The target is a Nudix hydrolase domain-containing protein from the Patescibacteria group. Its binding site is a largely hydrophobic stretch of β-sheet, bordered by an acidic N-terminal segment and by a polar loop that leads into a helix.

Target sequence: MNEDLFQLGIKALIVNSEGHILLLKVNKEMLKGFSGDPYWDIPGGRIHRGSTIEETLKREVKEETGITNITRTAPLAMVLSNIRIPRDGTDTGLILSVYTCRVEEPISVILSNEHTEFRWFESKEAGALLQIKYPKEFTEKISVLHISP

The starting design is a minibinder of 71 residues: MTMNIHVLTKGGKLKSFRLDKFDYLVALAFIKGDPDSDDEDENKAVVKDFFKKFFKDNFPGAKVRISYSDD

Modelled complex:
Amino acid sequence: MNEDLFQLGIKALIVNSEGHILLLKVNKEMLKGFSGDPYWDIPGGRIHRGSTIEETLKREVKEETGITNITRTAPLAMVLSNIRIPRDGTDTGLILSVYTCRVEEPISVILSNEHTEFRWFESKEAGALLQIKYPKEFTEKISVLHISP
Amino acid sequence: MTMNIHVLTKGGKLKSFRLDKFDYLVALAFIKGDPDSDDEDENKAVVKDFFKKFFKDNFPGAKVRISYSDD
């Protein structure tokens, strides 16, 4: 009974040419077992077997945002999420591997039903909005993030 | 192959995480980016050291033990 299950996820921190960060507002109707207010998140998801990291990042980004033109990825941080995922009478921890992702203009966003809203935020506001799901050290890193083209 | 991680928190709770071979390779790629070595022992040591620090940072005062097992 001491084994704690966790999922490894990949997150794509998408940064546009202005240095703004794409965040997605989670659809609370898709959050079984979570009773809090909807929160903002970084695009991404679980890794499927048989895929490389780059293939997974591109697939998840396309599925959640419609963006298909990721030109460059780089690892940013691996974090333990503040949120545990409910699973059949128990829950699961989340370890999230976050990559910065540069995208080529023009950028058009089309959401899936997993999210209700998207917005491009300056780094400081993005860091503040991520505090529900992401640990403080990560959100502070995001708040001062500067990525050159 | 399976990477087994045991975290004994300061409060006395024992947490156990397991990474199968696929999860391990994903973590290795994150840590090393484009690894310039295919030395399996070196790669295992790198991933082990990373997760020891990761869990000690996330659970201050914890004791972290990591081992590899064959399935």

Every structure and binding effect here is computed, not measured, and reflects how a predictive model judges the interface.

The binder's second strand pairs with the target's backbone at D4. Its first helix reaches from the target's I47–R49 loop across to the sheet, and its second helix covers target M78, V79, L80 and I95. Each variant is made from the running best and compared with it, beginning with the starting design.

The first variant makes the replacement F54→Y in the binder's second helix, where the phenylalanine rests against target M78, V79, L80 and I95. Predicted affinity decreases sharply, and the variant has no reliable bound structure. Tyrosine adds only a hydroxyl, so the likely problem is that this greasy patch offers that group neither room nor a hydrogen-bond partner. F54 stays.

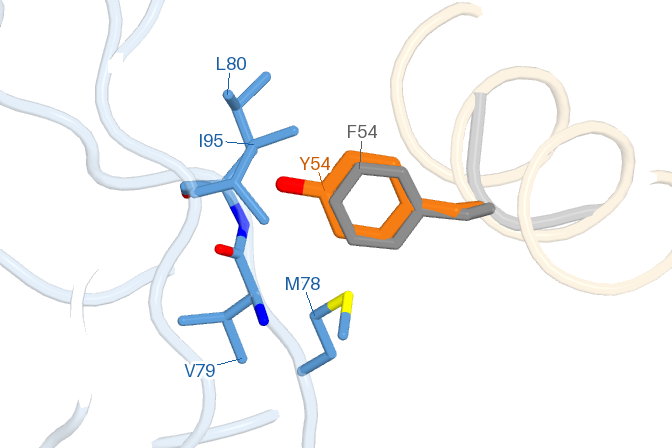
F54→Y overlaid on the earlier pose, with the old side chain in gray, the new one in orange, and target M78, V79, L80 and I95 in blue. Here and below, any dashes link polar atoms that lie close in one sampled model; the discussion ignores those that don't recur across predictions.

One helical turn away, F51→Y puts the same hydroxyl on a ring that touches target M78. This variant underperforms by a wide margin in silico and is dropped. The model cannot place it with confidence. F51 may sit partly within the binder's own core, where a polar group could disturb the helix that faces the target.

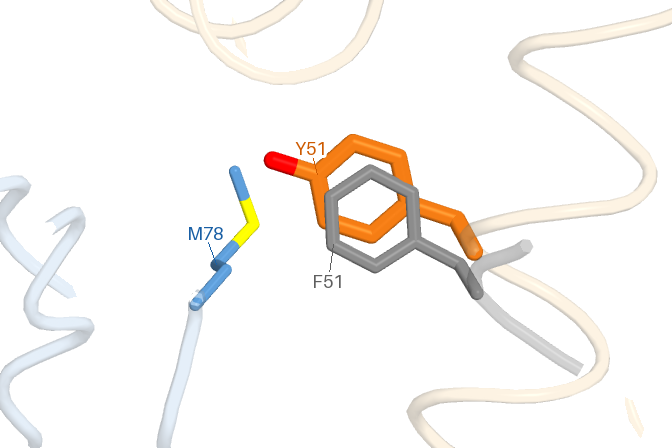
F51→Y beside target M78.

D20→S changes a binder loop residue that forms a salt bridge with target R49. Predicted affinity is about the same, so D20 remains. Serine makes no lasting contact with the target, which suggests that the bridge adds little, as is common for charge pairs exposed to water.

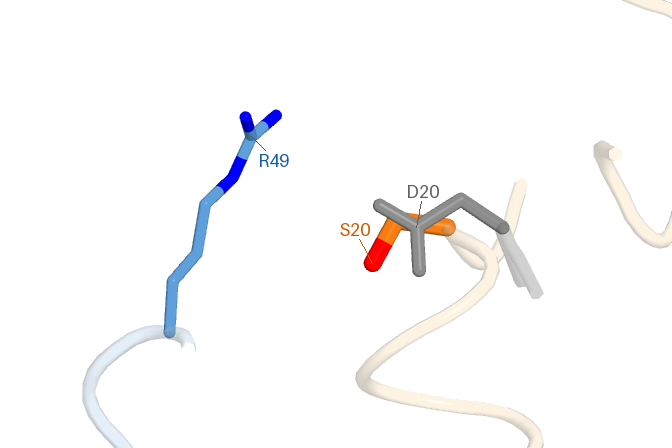
D20→S with target R49.

In the binder's second strand, S16→N replaces a serine whose backbone hydrogen-bonds to that of target D4. The modelled interface is essentially unchanged in quality, and the serine is kept. Asparagine preserves the bond and also touches target E3. Strand pairing uses main-chain atoms, which probably explains the tolerance.

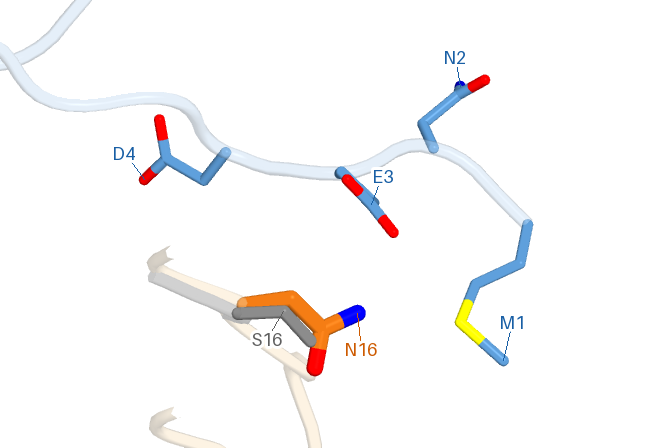
S16→N alongside target M1, N2, E3 and D4.

The next variant combines A27→E and F30→L in the first helix. A27 has no consistent target contact, while F30 lies against target P75, A77, M78, S97 and Y99. The modelled interface deteriorates badly, leaving no dependable pose, and neither replacement is kept. Leucine may underfill the ring's space, or glutamate may bring charge too near a nonpolar surface; the pair cannot separate these effects.

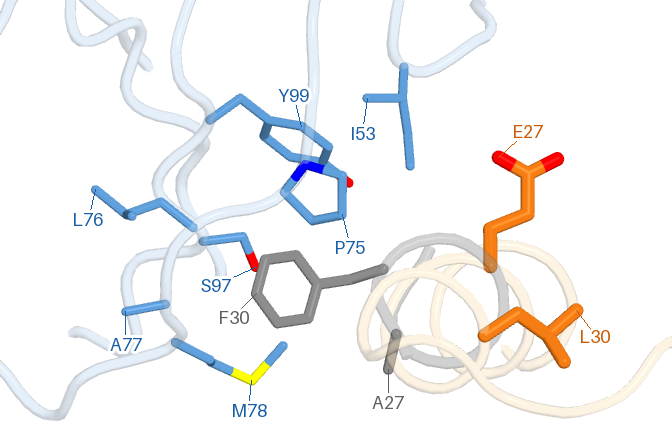
A27→E and F30→L overlaid on the earlier pose, among target I53, P75, A77, M78, S97 and Y99.

L19→F enlarges a second-strand residue that so far has no regular partner on the target. Predicted affinity holds level, and L19 stays. The new ring reaches target I95, but an additional contact does not necessarily make a better design.

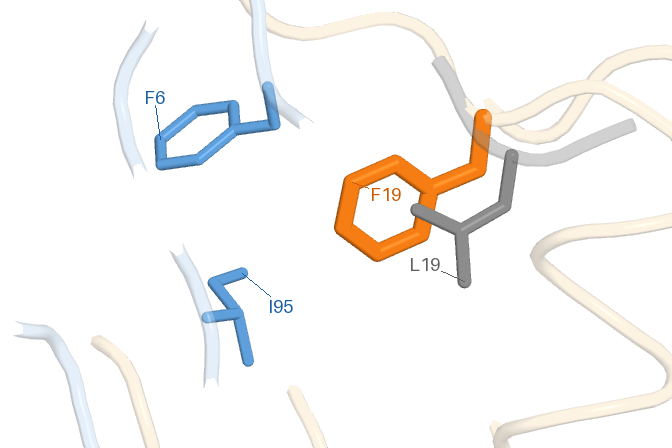
L19→F near target F6 and I95.

F51→V swaps the binder ring that touches target M78 for a small, branched side chain. The result is a large decrease in predicted affinity, with no well-defined complex, so F51 is retained. Valine fills less space and is less suited to a helix. Together with the tyrosine result, this suggests that the position needs both bulk and a fully nonpolar side chain.

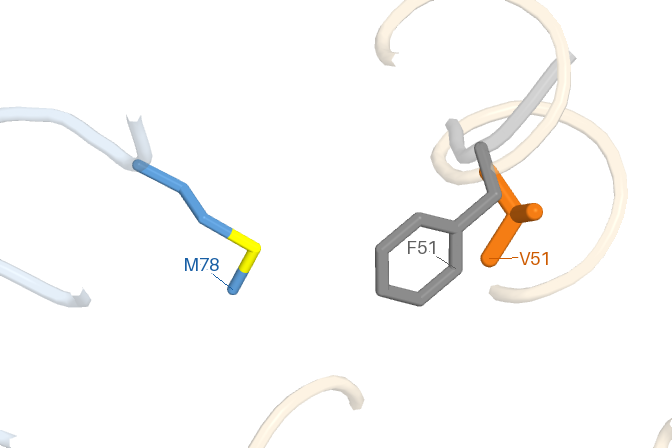
F51→V overlaid on the earlier pose, next to target M78.

F30→M and N58→Q come together, altering the ring that covers the target's P75–M78 stretch, S97 and Y99, and a second-helix residue that touches target L80. The variant heavily underperforms in silico and is set aside. Its binding mode is uncertain. Flexible methionine may be a poor substitute for a flat ring, consistent with the earlier F30 variant, though each carries another replacement that could be responsible.

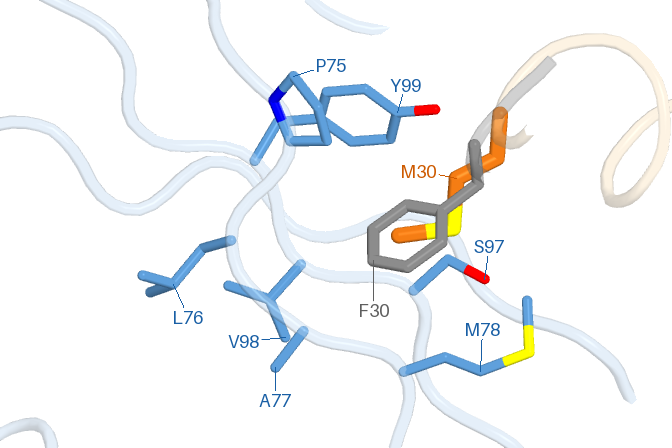
F30→M among target P75, L76, A77, M78, S97 and Y99.

Back on the second strand, F17→L replaces a ring that leans on target F6. Predicted affinity increases, and this variant becomes the running best. Leucine keeps the contact with target F6 and adds Q7, while binder L19 now meets target L8. The smaller side chain plausibly lets the strand settle closer to the target.

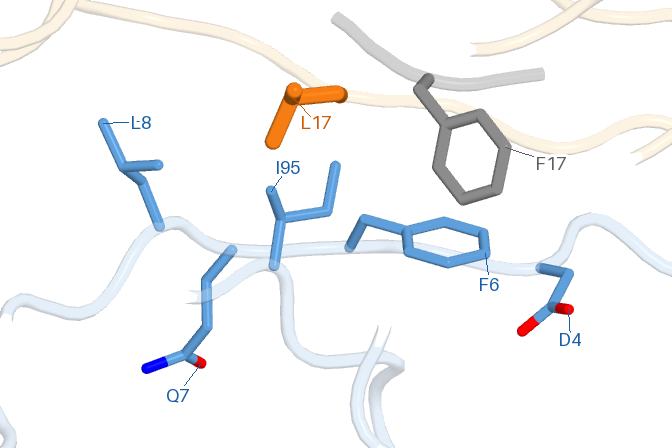
F17→L with target D4, F6, Q7, L8 and I95.

With L17 in place, V26→H changes a first-helix valine whose target contact in this design is I53. The variant strongly outperforms the running best in silico and takes its place. Histidine touches target L8, I10, I47, I53 and S97, and hydrogen-bonds to S97. It seems to fill space that valine leaves empty while offering a polar partner to a hydroxyl amid hydrophobic residues. Its neighbours shift too: binder F22 gains target G50, F30 trades target L76 for S97, and L19 loses target L8.

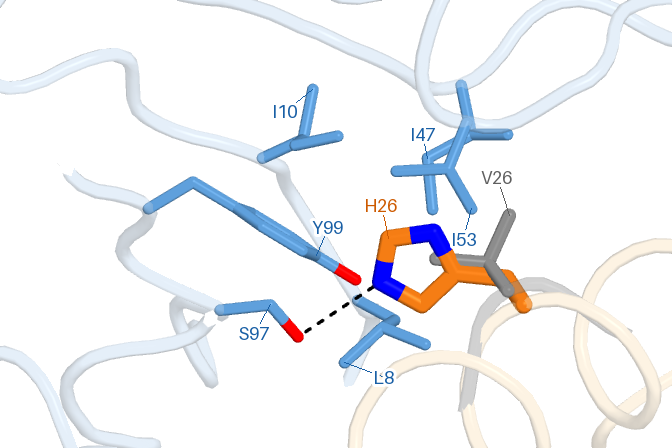
V26→H surrounded by target L8, I10, I47, I53, S97 and Y99.

L17→G removes the side chain that touches target F6 and Q7, and it is paired with F54→Y over target M78, V79, L80 and I95. Predicted affinity decreases steeply, no convincing complex emerges, and both are discarded. F54→Y was damaging alone and could account for this, although glycine may also loosen the strand.

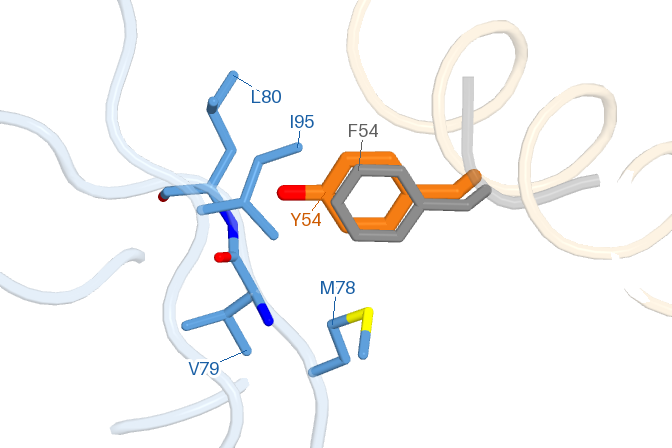
F54→Y facing target M78, V79, L80 and I95.

F54→R puts a long, charged side chain in place of the ring on that same target patch. The modelled interface deteriorates severely, and F54 again stays. There is no trustworthy pose to inspect, but tyrosine and arginine together suggest that this surface resists burying polar groups.

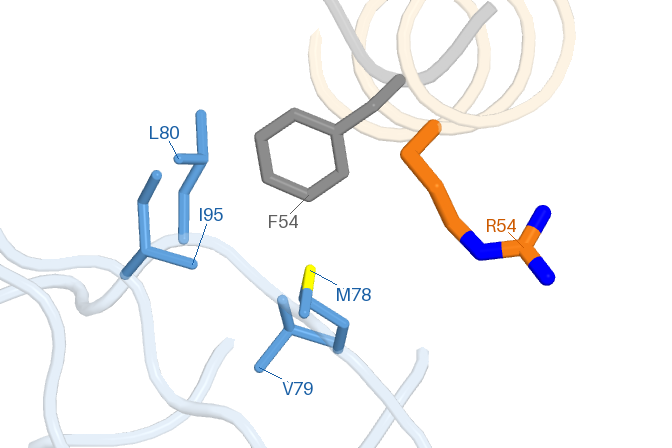
F54→R at target M78, V79, L80 and I95.

Another variant introduces F22→H and F50→H, one in each helix. In the running best, F22 lies along the target loop from I47 to S51, and F50 touches target M78. The modelled interface improves, and both replacements join the running best. H22 contacts target H48 and R49 and hydrogen-bonds to the H48 backbone, while H50 still touches target M78. A polar ring may suit the loop's available backbone groups, but neither replacement is tested alone, so the credit cannot be assigned.

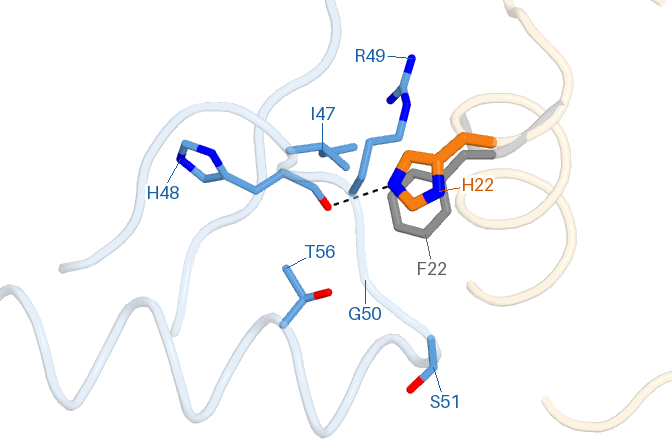
F22→H beside target I47, H48, R49, G50, S51 and T56.

L14→M and S16→D both alter the pairing strand. By now, L14 and S16 each touch target E3 and make backbone hydrogen bonds with target D4; S16 also bonds to target E3 and the F6 backbone. This variant underperforms greatly in silico and is not kept. The backbone bonds survive, but M14 loses the contact with target E3, and D16 puts a negative charge beside that glutamate. Repulsion is a likely cause, though the methionine may contribute.

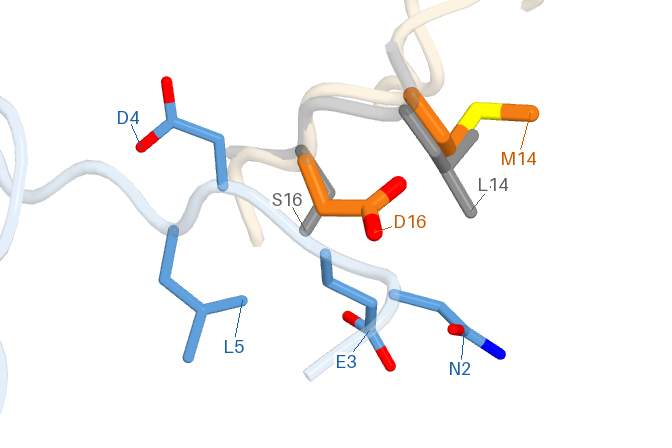
L14→M and S16→D opposite target N2, E3, D4 and L5.

S16→A removes the hydroxyl from the serine that hydrogen-bonds to target E3. Predicted affinity barely moves, and S16 remains. Alanine gives up target E3 but keeps the backbone bonds to D4 and F6. As with asparagine, the pairing appears to matter more than which neutral side chain sits here.

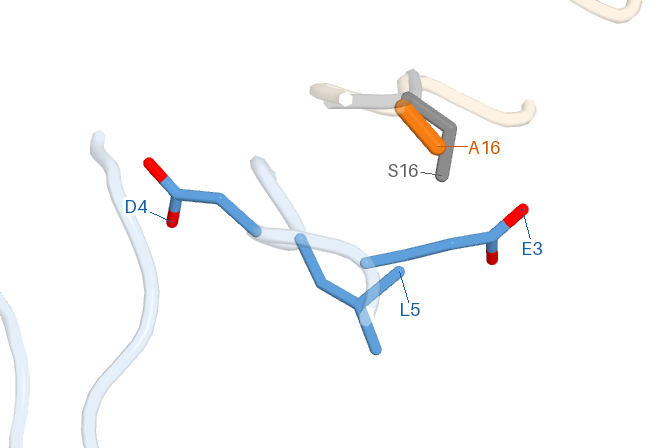
S16→A with target E3, D4 and L5.

L14→R places a positive charge where leucine touches target E3. The variant performs on a par with the running best in silico and is not adopted. Arginine keeps the backbone bond to target D4 but forms no salt bridge with E3, and elsewhere binder A29 gains target I53. Losing the leucine's contact seems to cost little, which points toward S16→D as the trouble in the earlier pair.

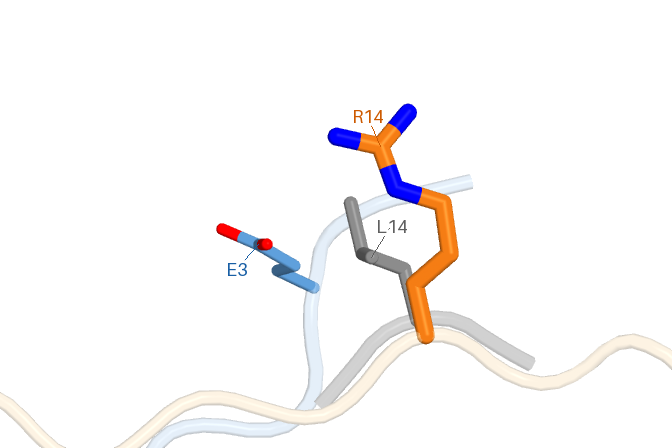
L14→R near target E3.

L17→M and F55→H change a strand residue now touching target F6, Q7 and L8, and a second-helix ring touching target I95. Predicted affinity decreases dramatically, the binder's placement becomes uncertain, and the pair is dropped. Histidine may be too polar beside target I95, or methionine may fit the strand's space poorly; either could explain the loss.

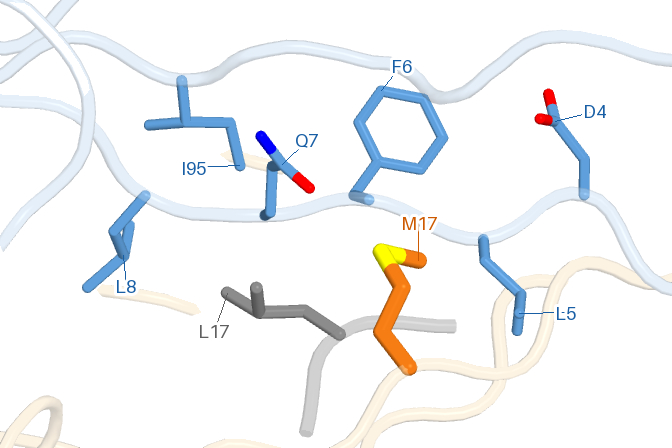
L17→M overlaid on the earlier pose, with target D4, L5, F6, Q7, L8 and I95.

The best design overall carries F17→L, F22→H, V26→H and F50→H. It far outperforms the starting design in silico, and its interface is predicted with confidence.

Final sequence: MTMNIHVLTKGGKLKSLRLDKHDYLHALAFIKGDPDSDDEDENKAVVKDHFKKFFKDNFPGAKVRISYSDD

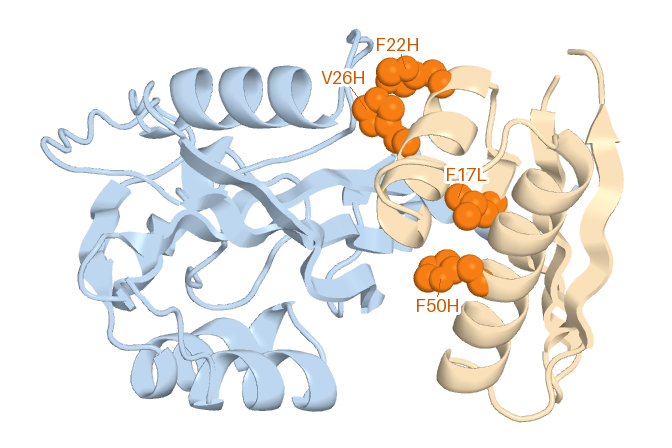
The final complex, with the target in pale blue, the binder in pale orange, and the side chains that differ from the start as orange spheres.

For this target, the predictions favor a binder that covers the sheet with nonpolar rings. The clearest cases are F54, over target M78, V79, L80 and I95, and F51, against target M78. Binder F30 and F55 also look worth preserving, although that evidence comes from paired replacements.

Toward the target's loop and helix, the predictions favor rings that can also hydrogen-bond. Histidine at binder position 26 gives the largest predicted gain. In the final model it rests on target I47 and I53 without a steady bond to S97, so its shape may matter as much as its polarity. Histidines at binder positions 22 and 50 are favored as a pair, with H22 bonding to the target loop's backbone.

Along the target's N-terminal strand, the predictions favor backbone pairing with D4 and F6, and leucine over phenylalanine at binder position 17. Binder positions 14, 16, 19 and 20 allow some variation. What the models suggest avoiding is added polarity at 51 or 54, a small side chain at 51, and probably a negative charge at 16, next to target E3.